Scientist: The target is a sugar-phosphate isomerase of the RpiB/LacA/LacB family, from the Terrabacteria group.

Its sequence: MVRPLADAVARGDVERGIFFCGSGIGPAVAANKIPGVRAAVVENEWSARDGVEHVDVNLLTLGERVIGESLAKSIVDAYLSAKVQGGRHERRRDQIRAMESSPRAEREETKLLKGRVP

Our starting nanobody: QVQLVESGGGLVQAGGSLRLSCAASGRTSSIKTMGWFRQAPGKEREIVGAIILVDGSTYYADSVRGRVTISRDYAQNTVYLQMNSLKPEDTAVYYCAALDVIIANKKYFEELFDYWGQGTQVTVSS

Structure prediction before any mutation:
Amino acid sequence: MVRPLADAVARGDVERGIFFCGSGIGPAVAANKIPGVRAAVVENEWSARDGVEHVDVNLLTLGERVIGESLAKSIVDAYLSAKVQGGRHERRRDQIRAMESSPRAEREETKLLKGRVP
Amino acid sequence: QVQLVESGGGLVQAGGSLRLSCAASGRTSSIKTMGWFRQAPGKEREIVGAIILVDGSTYYADSVRGRVTISRDYAQNTVYLQMNSLKPEDTAVYYCAALDVIIANKKYFEELFDYWGQGTQVTVSS
Repeated sequence: MVRPLADAVARGDVERGIFFCGSGIGPAVAANKIPGVRAAVVENEWSARDGVEHVDVNLLTLGERVIGESLAKSIVDAYLSAKVQGGRHERRRDQIRAMESSPRAEREETKLLKGRVP
Repeated sequence: QVQLVESGGGLVQAGGSLRLSCAASGRTSSIKTMGWFRQAPGKEREIVGAIILVDGSTYYADSVRGRVTISRDYAQNTVYLQMNSLKPEDTAVYYCAALDVIIANKKYFEELFDYWGQGTQVTVSS
């Protein structure tokens, strides 16, 4: 169901994807179990755009039982047109990526991040 | 299930035009993206273009950009591939494909598509 799309996102074969389902919640939770996937359920175009700009959300889930066709179009347009922003938002993405590391690898990475070694 | 049936293939002279149709039936409400692929003799199947059904936006491969148009008949669950200025290198079997997700990519890969038509032959003579 969402797994094929999430796997493709994780491999880098798909840059961003949108999955449709009843509520969007379950697929987003499941997709986030796959390292490299940053999934979110959204219900408006602002959240869709914000997710890309600040978090680089690469898998969006939309609940067809929650949103109508016109709103879905607006959300899709906002999500696909949004651009990832740098600066302080990069730290947020780095922290998410670090959480995917093993406890041991995370400890070694934390030593490096204290100095912010390039 | 979703079934896709292509039509409109045939023989056409170089410089000519041809319109392919893809009729979708079954559980078509789950379809979010329709694509056209082609496979020339001895080559891998490649994307020609795609259309996102919710907003009508289209993608075209560089090899066909400016010569093809994908459009949709909302009432009939049908998408079309209009091909103009056809060249012998456009000779291929053309496949319609359907996808129940939307992707933001420069390229579409056949492994992402859930449903496929049987294909229709297009032959462009010199």

Where does it sit?

Colleague: Its CDR3 loop runs along the target's strand R16 to F20 and the preceding loop, while CDR2 faces a helix. Numbering is sequential along each chain, not an antibody scheme. All structures and binding outcomes here are computed, not measured.

Scientist: The first round is K32->E/I102->K. Binder K32 contacts target F20 and forms a salt bridge with E64. I102 touches I18, F20 and V76, with a backbone hydrogen bond to I18. Keep, cut, or indifferent?

Colleague: Cut; predicted binding worsens sharply, and no reliable pose emerges. E32 would face another acid and K102 would put charge into a hydrophobic patch, so either could be responsible.

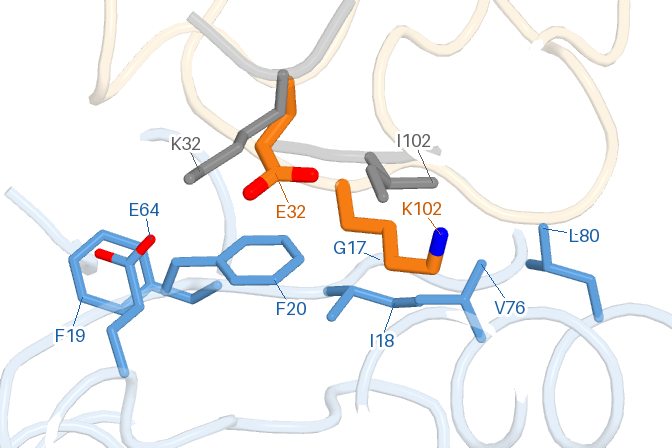
K32->E/I102->K overlaid on the earlier pose near target I18, F20, E64 and V76, with old side chains gray, new ones orange and target residues blue. Throughout, dashed lines are the polar contacts of just the one model drawn; the description keeps to bonds found in a majority of the models.

Scientist: How does V54->T/D100->E fare? Binder V54 rests against target K73 and V76, while D100 only grazes F20.

Colleague: Far worse in the prediction, which cannot place it with confidence. Threonine's hydroxyl may suit that nonpolar contact poorly.

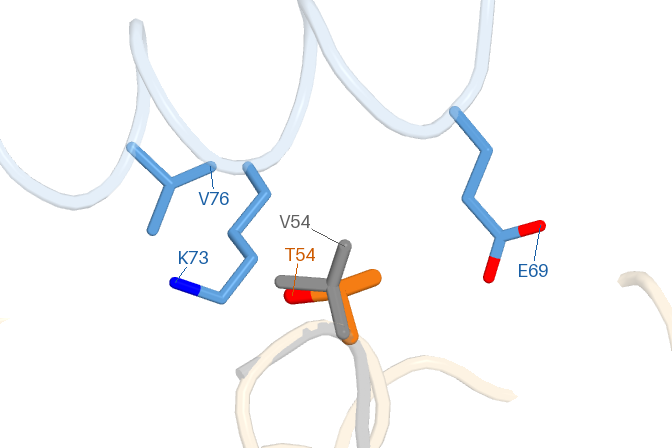
V54->T overlaid on the earlier pose, near target E69, K73 and V76.

Scientist: Might I102->W/A104->N bind more poorly? I102 fills the hydrophobic patch, and A104 pairs its backbone with target R16.

Colleague: Yes, much poorer binding is expected, in a different pose. W102 keeps the I18 hydrogen bond but lies against L5 and V14, while N104 reaches F19 and the F20 backbone. The larger side chains may not fit the original arrangement.

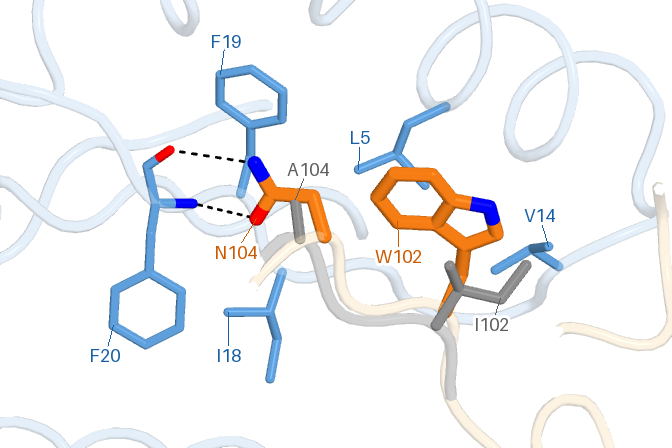
I102->W/A104->N near target L5, V14, I18, F19 and F20, with the old binder overlaid on the new pose.

Scientist: What is the expected effect of I52->T/L112->I? Binder I52 brushes target L80, and L112 contacts V14.

Colleague: It is expected to diminish binding greatly, leaving no dependable pose. Such modest contacts don't explain so large a loss.

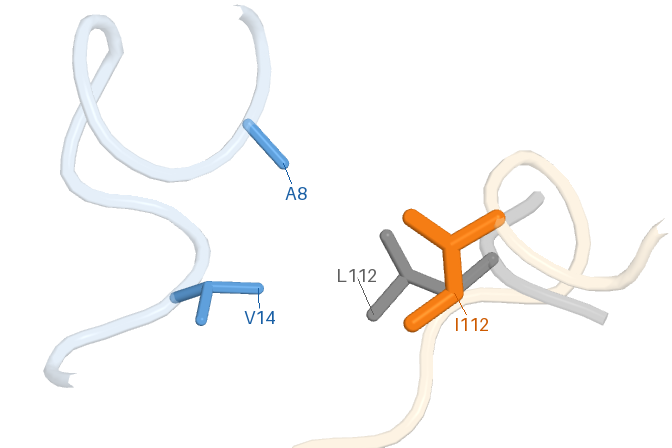
L112->I beside target A8 and V14.

Scientist: What happens with F109->Y/L112->P? Those binder residues lie against target D13 and V14, respectively.

Colleague: Predicted binding deteriorates badly, and the pose shifts. Y109 touches A8, D13 and V14, but P112 makes no lasting contact. Proline may distort CDR3, though its effect isn't isolated.

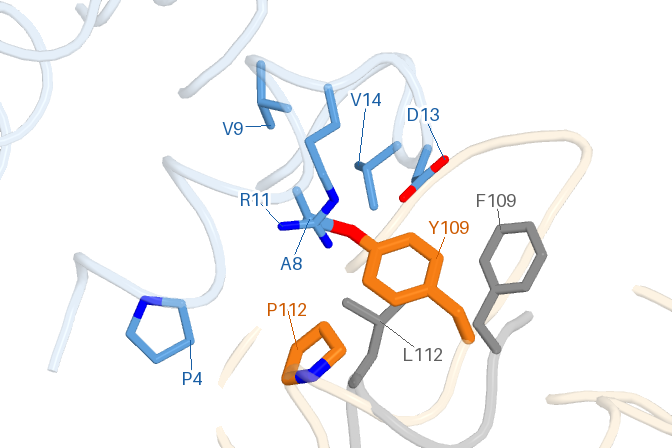
F109->Y/L112->P near target A8, D13 and V14.

Scientist: Give me a call on D100->Y/N105->W. D100 skims target F20. N105 touches V14 and hydrogen-bonds to the backbone of D13 and E15.

Colleague: Cut; modelled binding is far weaker, with no trustworthy pose. Tryptophan probably cannot reproduce asparagine's two bonds, and either new ring might crowd the interface.

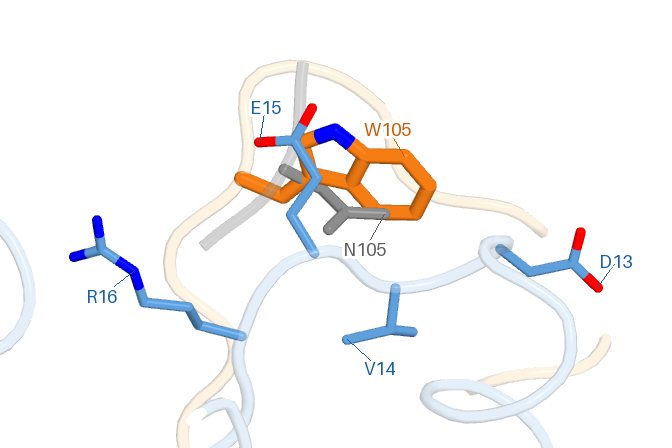
N105->W overlaid on the earlier pose, beside target D13 to R16.

Scientist: How does V54->I/D100->E compare? Again, V54 meets target K73 and V76, and D100 hardly reaches F20.

Colleague: It is predicted to fare better, and becomes the reference with both edits. I54 adds contact with A72, while E100 stays marginal. This variant differs from V54->T/D100->E only at 54, so isoleucine clearly beats threonine, probably by covering more nonpolar helix surface.

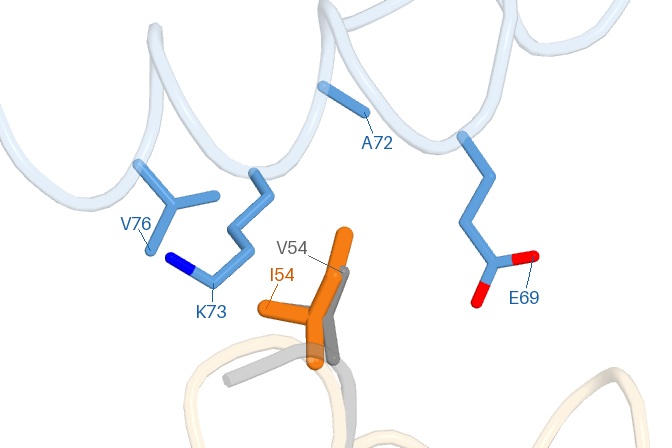
V54->I beside target E69, A72, K73 and V76.

Scientist: Might I102->V/N105->H bind more poorly? I102 spans target I18, F20 and V76, and N105 bonds to D13 and E15.

Colleague: Yes, far poorer binding is expected. V102 keeps its other contacts but loses V76, and H105 retains D13 and V14 but loses the E15 bond. Both positions may need a close fit.

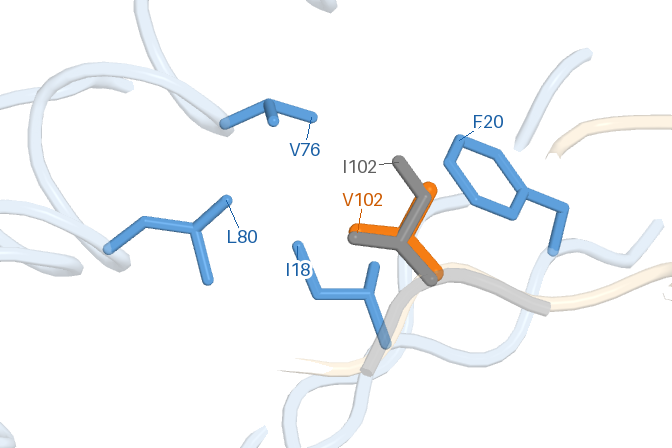
I102->V near target I18, F20, V76 and L80.

Scientist: What should I expect from K32->I/D55->E? K32 has its salt bridge to target E64. D55 touches K73 but sits near the like charge of D77.

Colleague: A large predicted loss, with no settled pose. Isoleucine cannot form the salt bridge, and glutamate keeps a negative charge near D77; both could contribute.

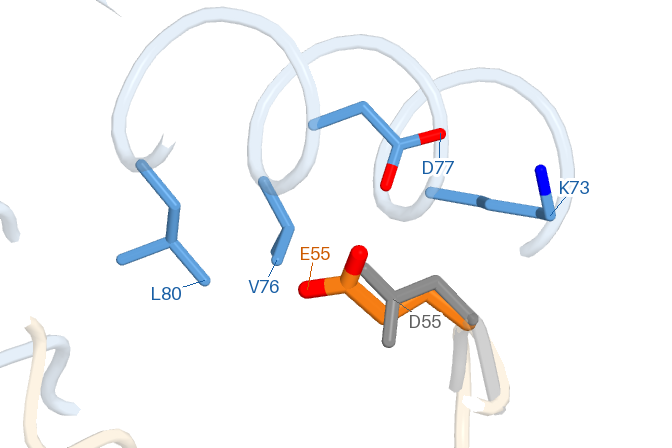
D55->E overlaid on the earlier pose, near target K73, V76, D77 and L80.

Scientist: What happens with D55->T/S57->R? D55 is that acid beside target K73 and D77, and S57 has no persistent contact.

Colleague: Predicted binding improves, making this the reference. T55 nestles against V76 and D77. R57 forms a salt bridge with D77, hydrogen-bonds to its backbone and to S81, and touches L80. Binder I54 also reaches E69. Together, the edits plausibly turn repulsion at D77 into attraction.

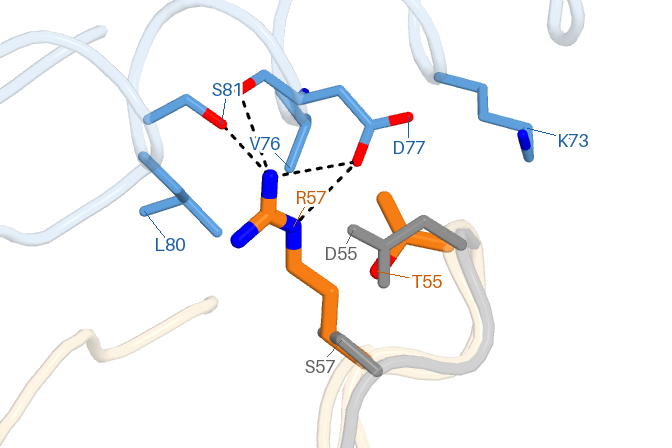
D55->T/S57->R near target K73, V76, D77, L80 and S81.

Scientist: Keep or cut V101->Y/N105->G? V101 contacts target L5 and F19, and N105 holds the D13 to E15 loop.

Colleague: Indifferent; predicted binding is flat, so the reference stays. Y101 keeps only L5, G105 just brushes E15, and binder A104 gains contact with R16. N105's hydrogen bonds are evidently dispensable in this combination, though the contacts don't show why.

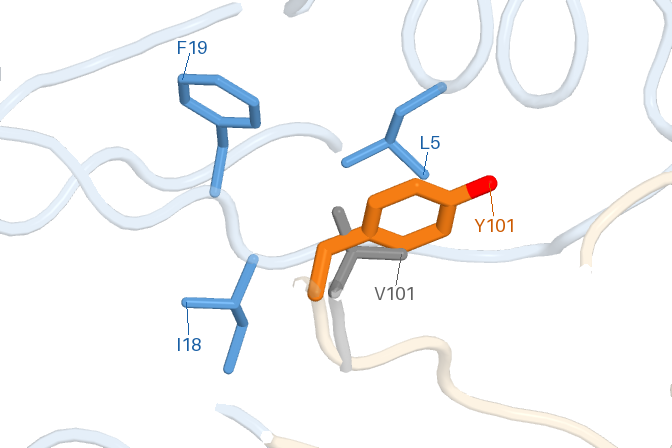
V101->Y near target L5, I18 and F19.

Scientist: How does R57->K/Y59->L fare? R57 engages target D77, L80 and S81, while Y59 grazes L80.

Colleague: About equally in the model, so neither edit is adopted. K57 keeps only the D77 salt bridge, and L59 has no stable contact. Positive charge may matter more than arginine's extra contacts.

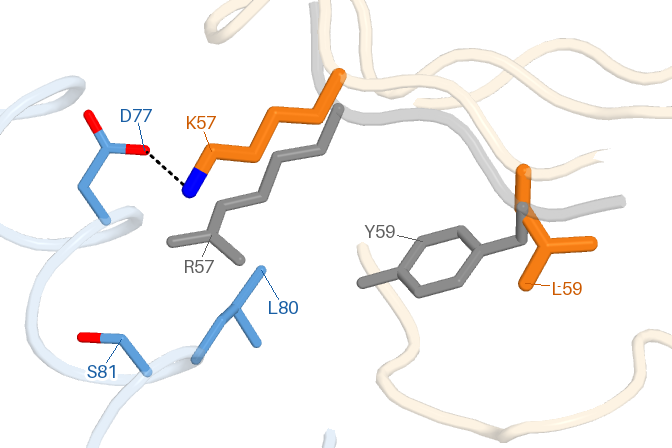
R57->K/Y59->L near target D77, L80 and S81.

Scientist: Might I102->D/L112->F bind more poorly? I102 occupies the patch at target I18, F20 and V76, and L112 now only skims V14.

Colleague: Yes, poorer binding is expected, with a shifted pose. D102 moves to L5, and F112 touches P4, L5, A8 and V14. The backbone pairing slips: binder V101 bonds to F20 and I103 to I18, while A104 loses R16. Perhaps the shift keeps aspartate out of the hydrophobic patch.

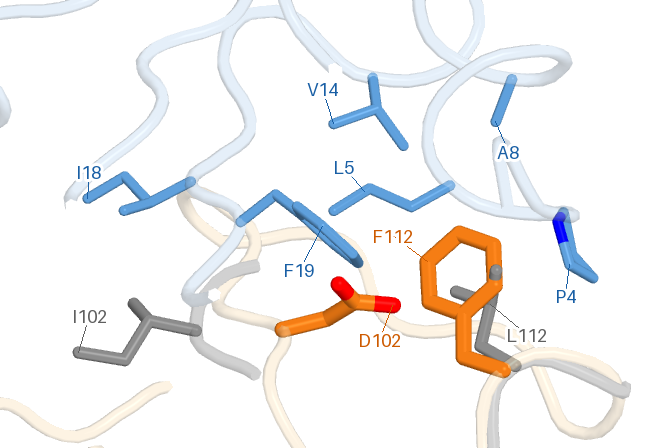
I102->D/L112->F near target P4, L5, A8, V14 and I18, with the old binder overlaid on the new pose.

Scientist: What is the expected effect of K32->L/N105->K? K32 meets target F20 and E64, and N105 bonds to D13 and E15.

Colleague: It is expected to diminish binding. L32 keeps F20 without the salt bridge, and K105 holds D13 and V14 but loses E15. Binder I102 also loses F20, although Y74 gains E69 and A104 touches R16. The missing salt bridge is a plausible cause, but isn't tested alone.

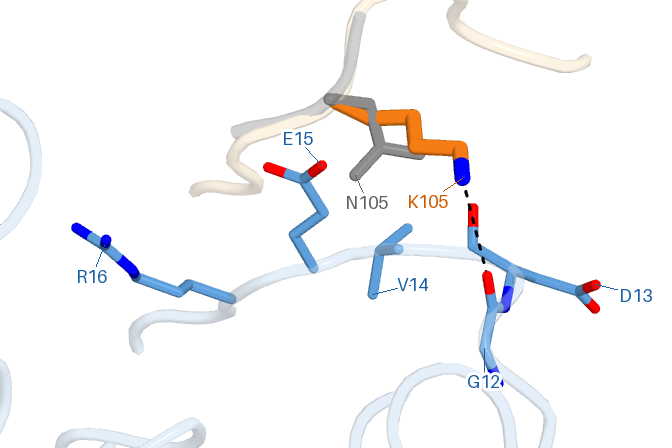
N105->K beside target G12 to R16.

Scientist: What happens with I54->S/L112->W? I54 covers target E69, A72, K73 and V76, while L112 has slight contact with V14.

Colleague: Modelled binding deteriorates sharply. S54 scarcely reaches K73 and V76, and binder R57 loses its bond to D77's backbone, although W112 contacts D13 and V14. As with threonine, a small polar residue probably covers the helix poorly, but tryptophan may contribute.

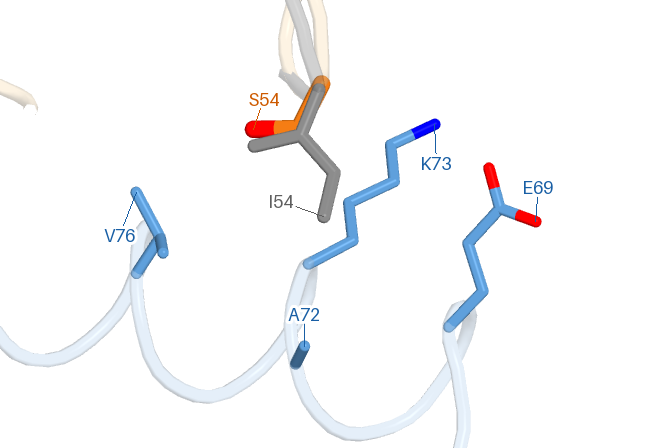
I54->S near target E69, A72, K73 and V76.

Scientist: Your call on T33->R/R57->S? T33 makes no regular contact, and R57 reaches target D77, L80 and S81.

Colleague: Cut; predicted binding worsens. Neither new residue holds on to the target, though binder A104 gains a backbone bond to E15. Losing the D77 salt bridge is the likely reason, which fits lysine being tolerated at 57.

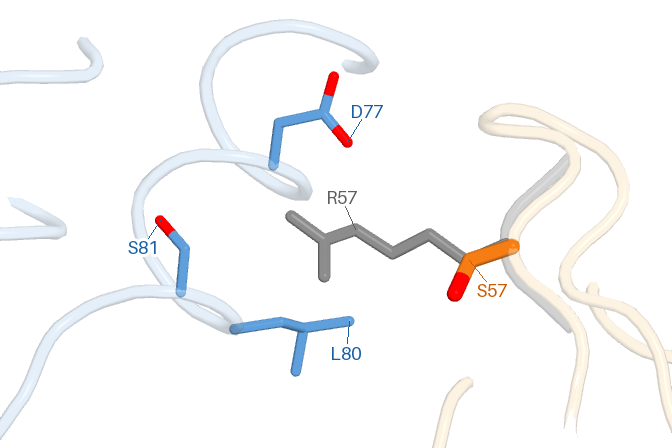
R57->S near target D77, L80 and S81.

Scientist: Which design is best overall?

Colleague: The one carrying V54->I/D55->T/S57->R/D100->E. It is predicted to bind far better than the start, with a confidently modelled interface.

Its sequence: QVQLVESGGGLVQAGGSLRLSCAASGRTSSIKTMGWFRQAPGKEREIVGAIILITGRTYYADSVRGRVTISRDYAQNTVYLQMNSLKPEDTAVYYCAALEVIIANKKYFEELFDYWGQGTQVTVSS

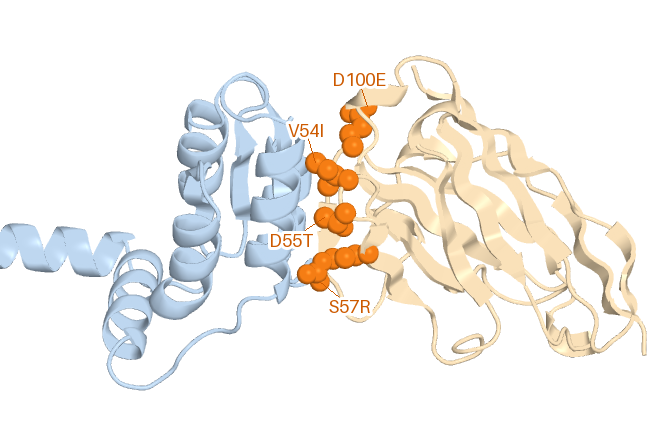
The final complex, with the target pale blue, the binder pale orange and the changed side chains as orange spheres.

Scientist: So what does this target want from a binder?

Colleague: The predictions favor CDR3 backbone pairing with target R16 and I18, with isoleucine at binder 102 filling the patch of I18, F20 and V76. Binder V101 and I103 add hydrophobic contacts, and lysine at 32 complements target E64. Along the helix, they favor isoleucine at 54, a neutral threonine at 55, and arginine or lysine at 57 facing target D77. Asparagine suits 105, though glycine is tolerated alongside Y101.

Because edits come in pairs, individual blame is uncertain. Still, the predictions argue against charge or a change of size at 102, small polar residues at 54, an acid at 55, large side chains at 105, losing the positive charge at 32 or 57, and replacing L112.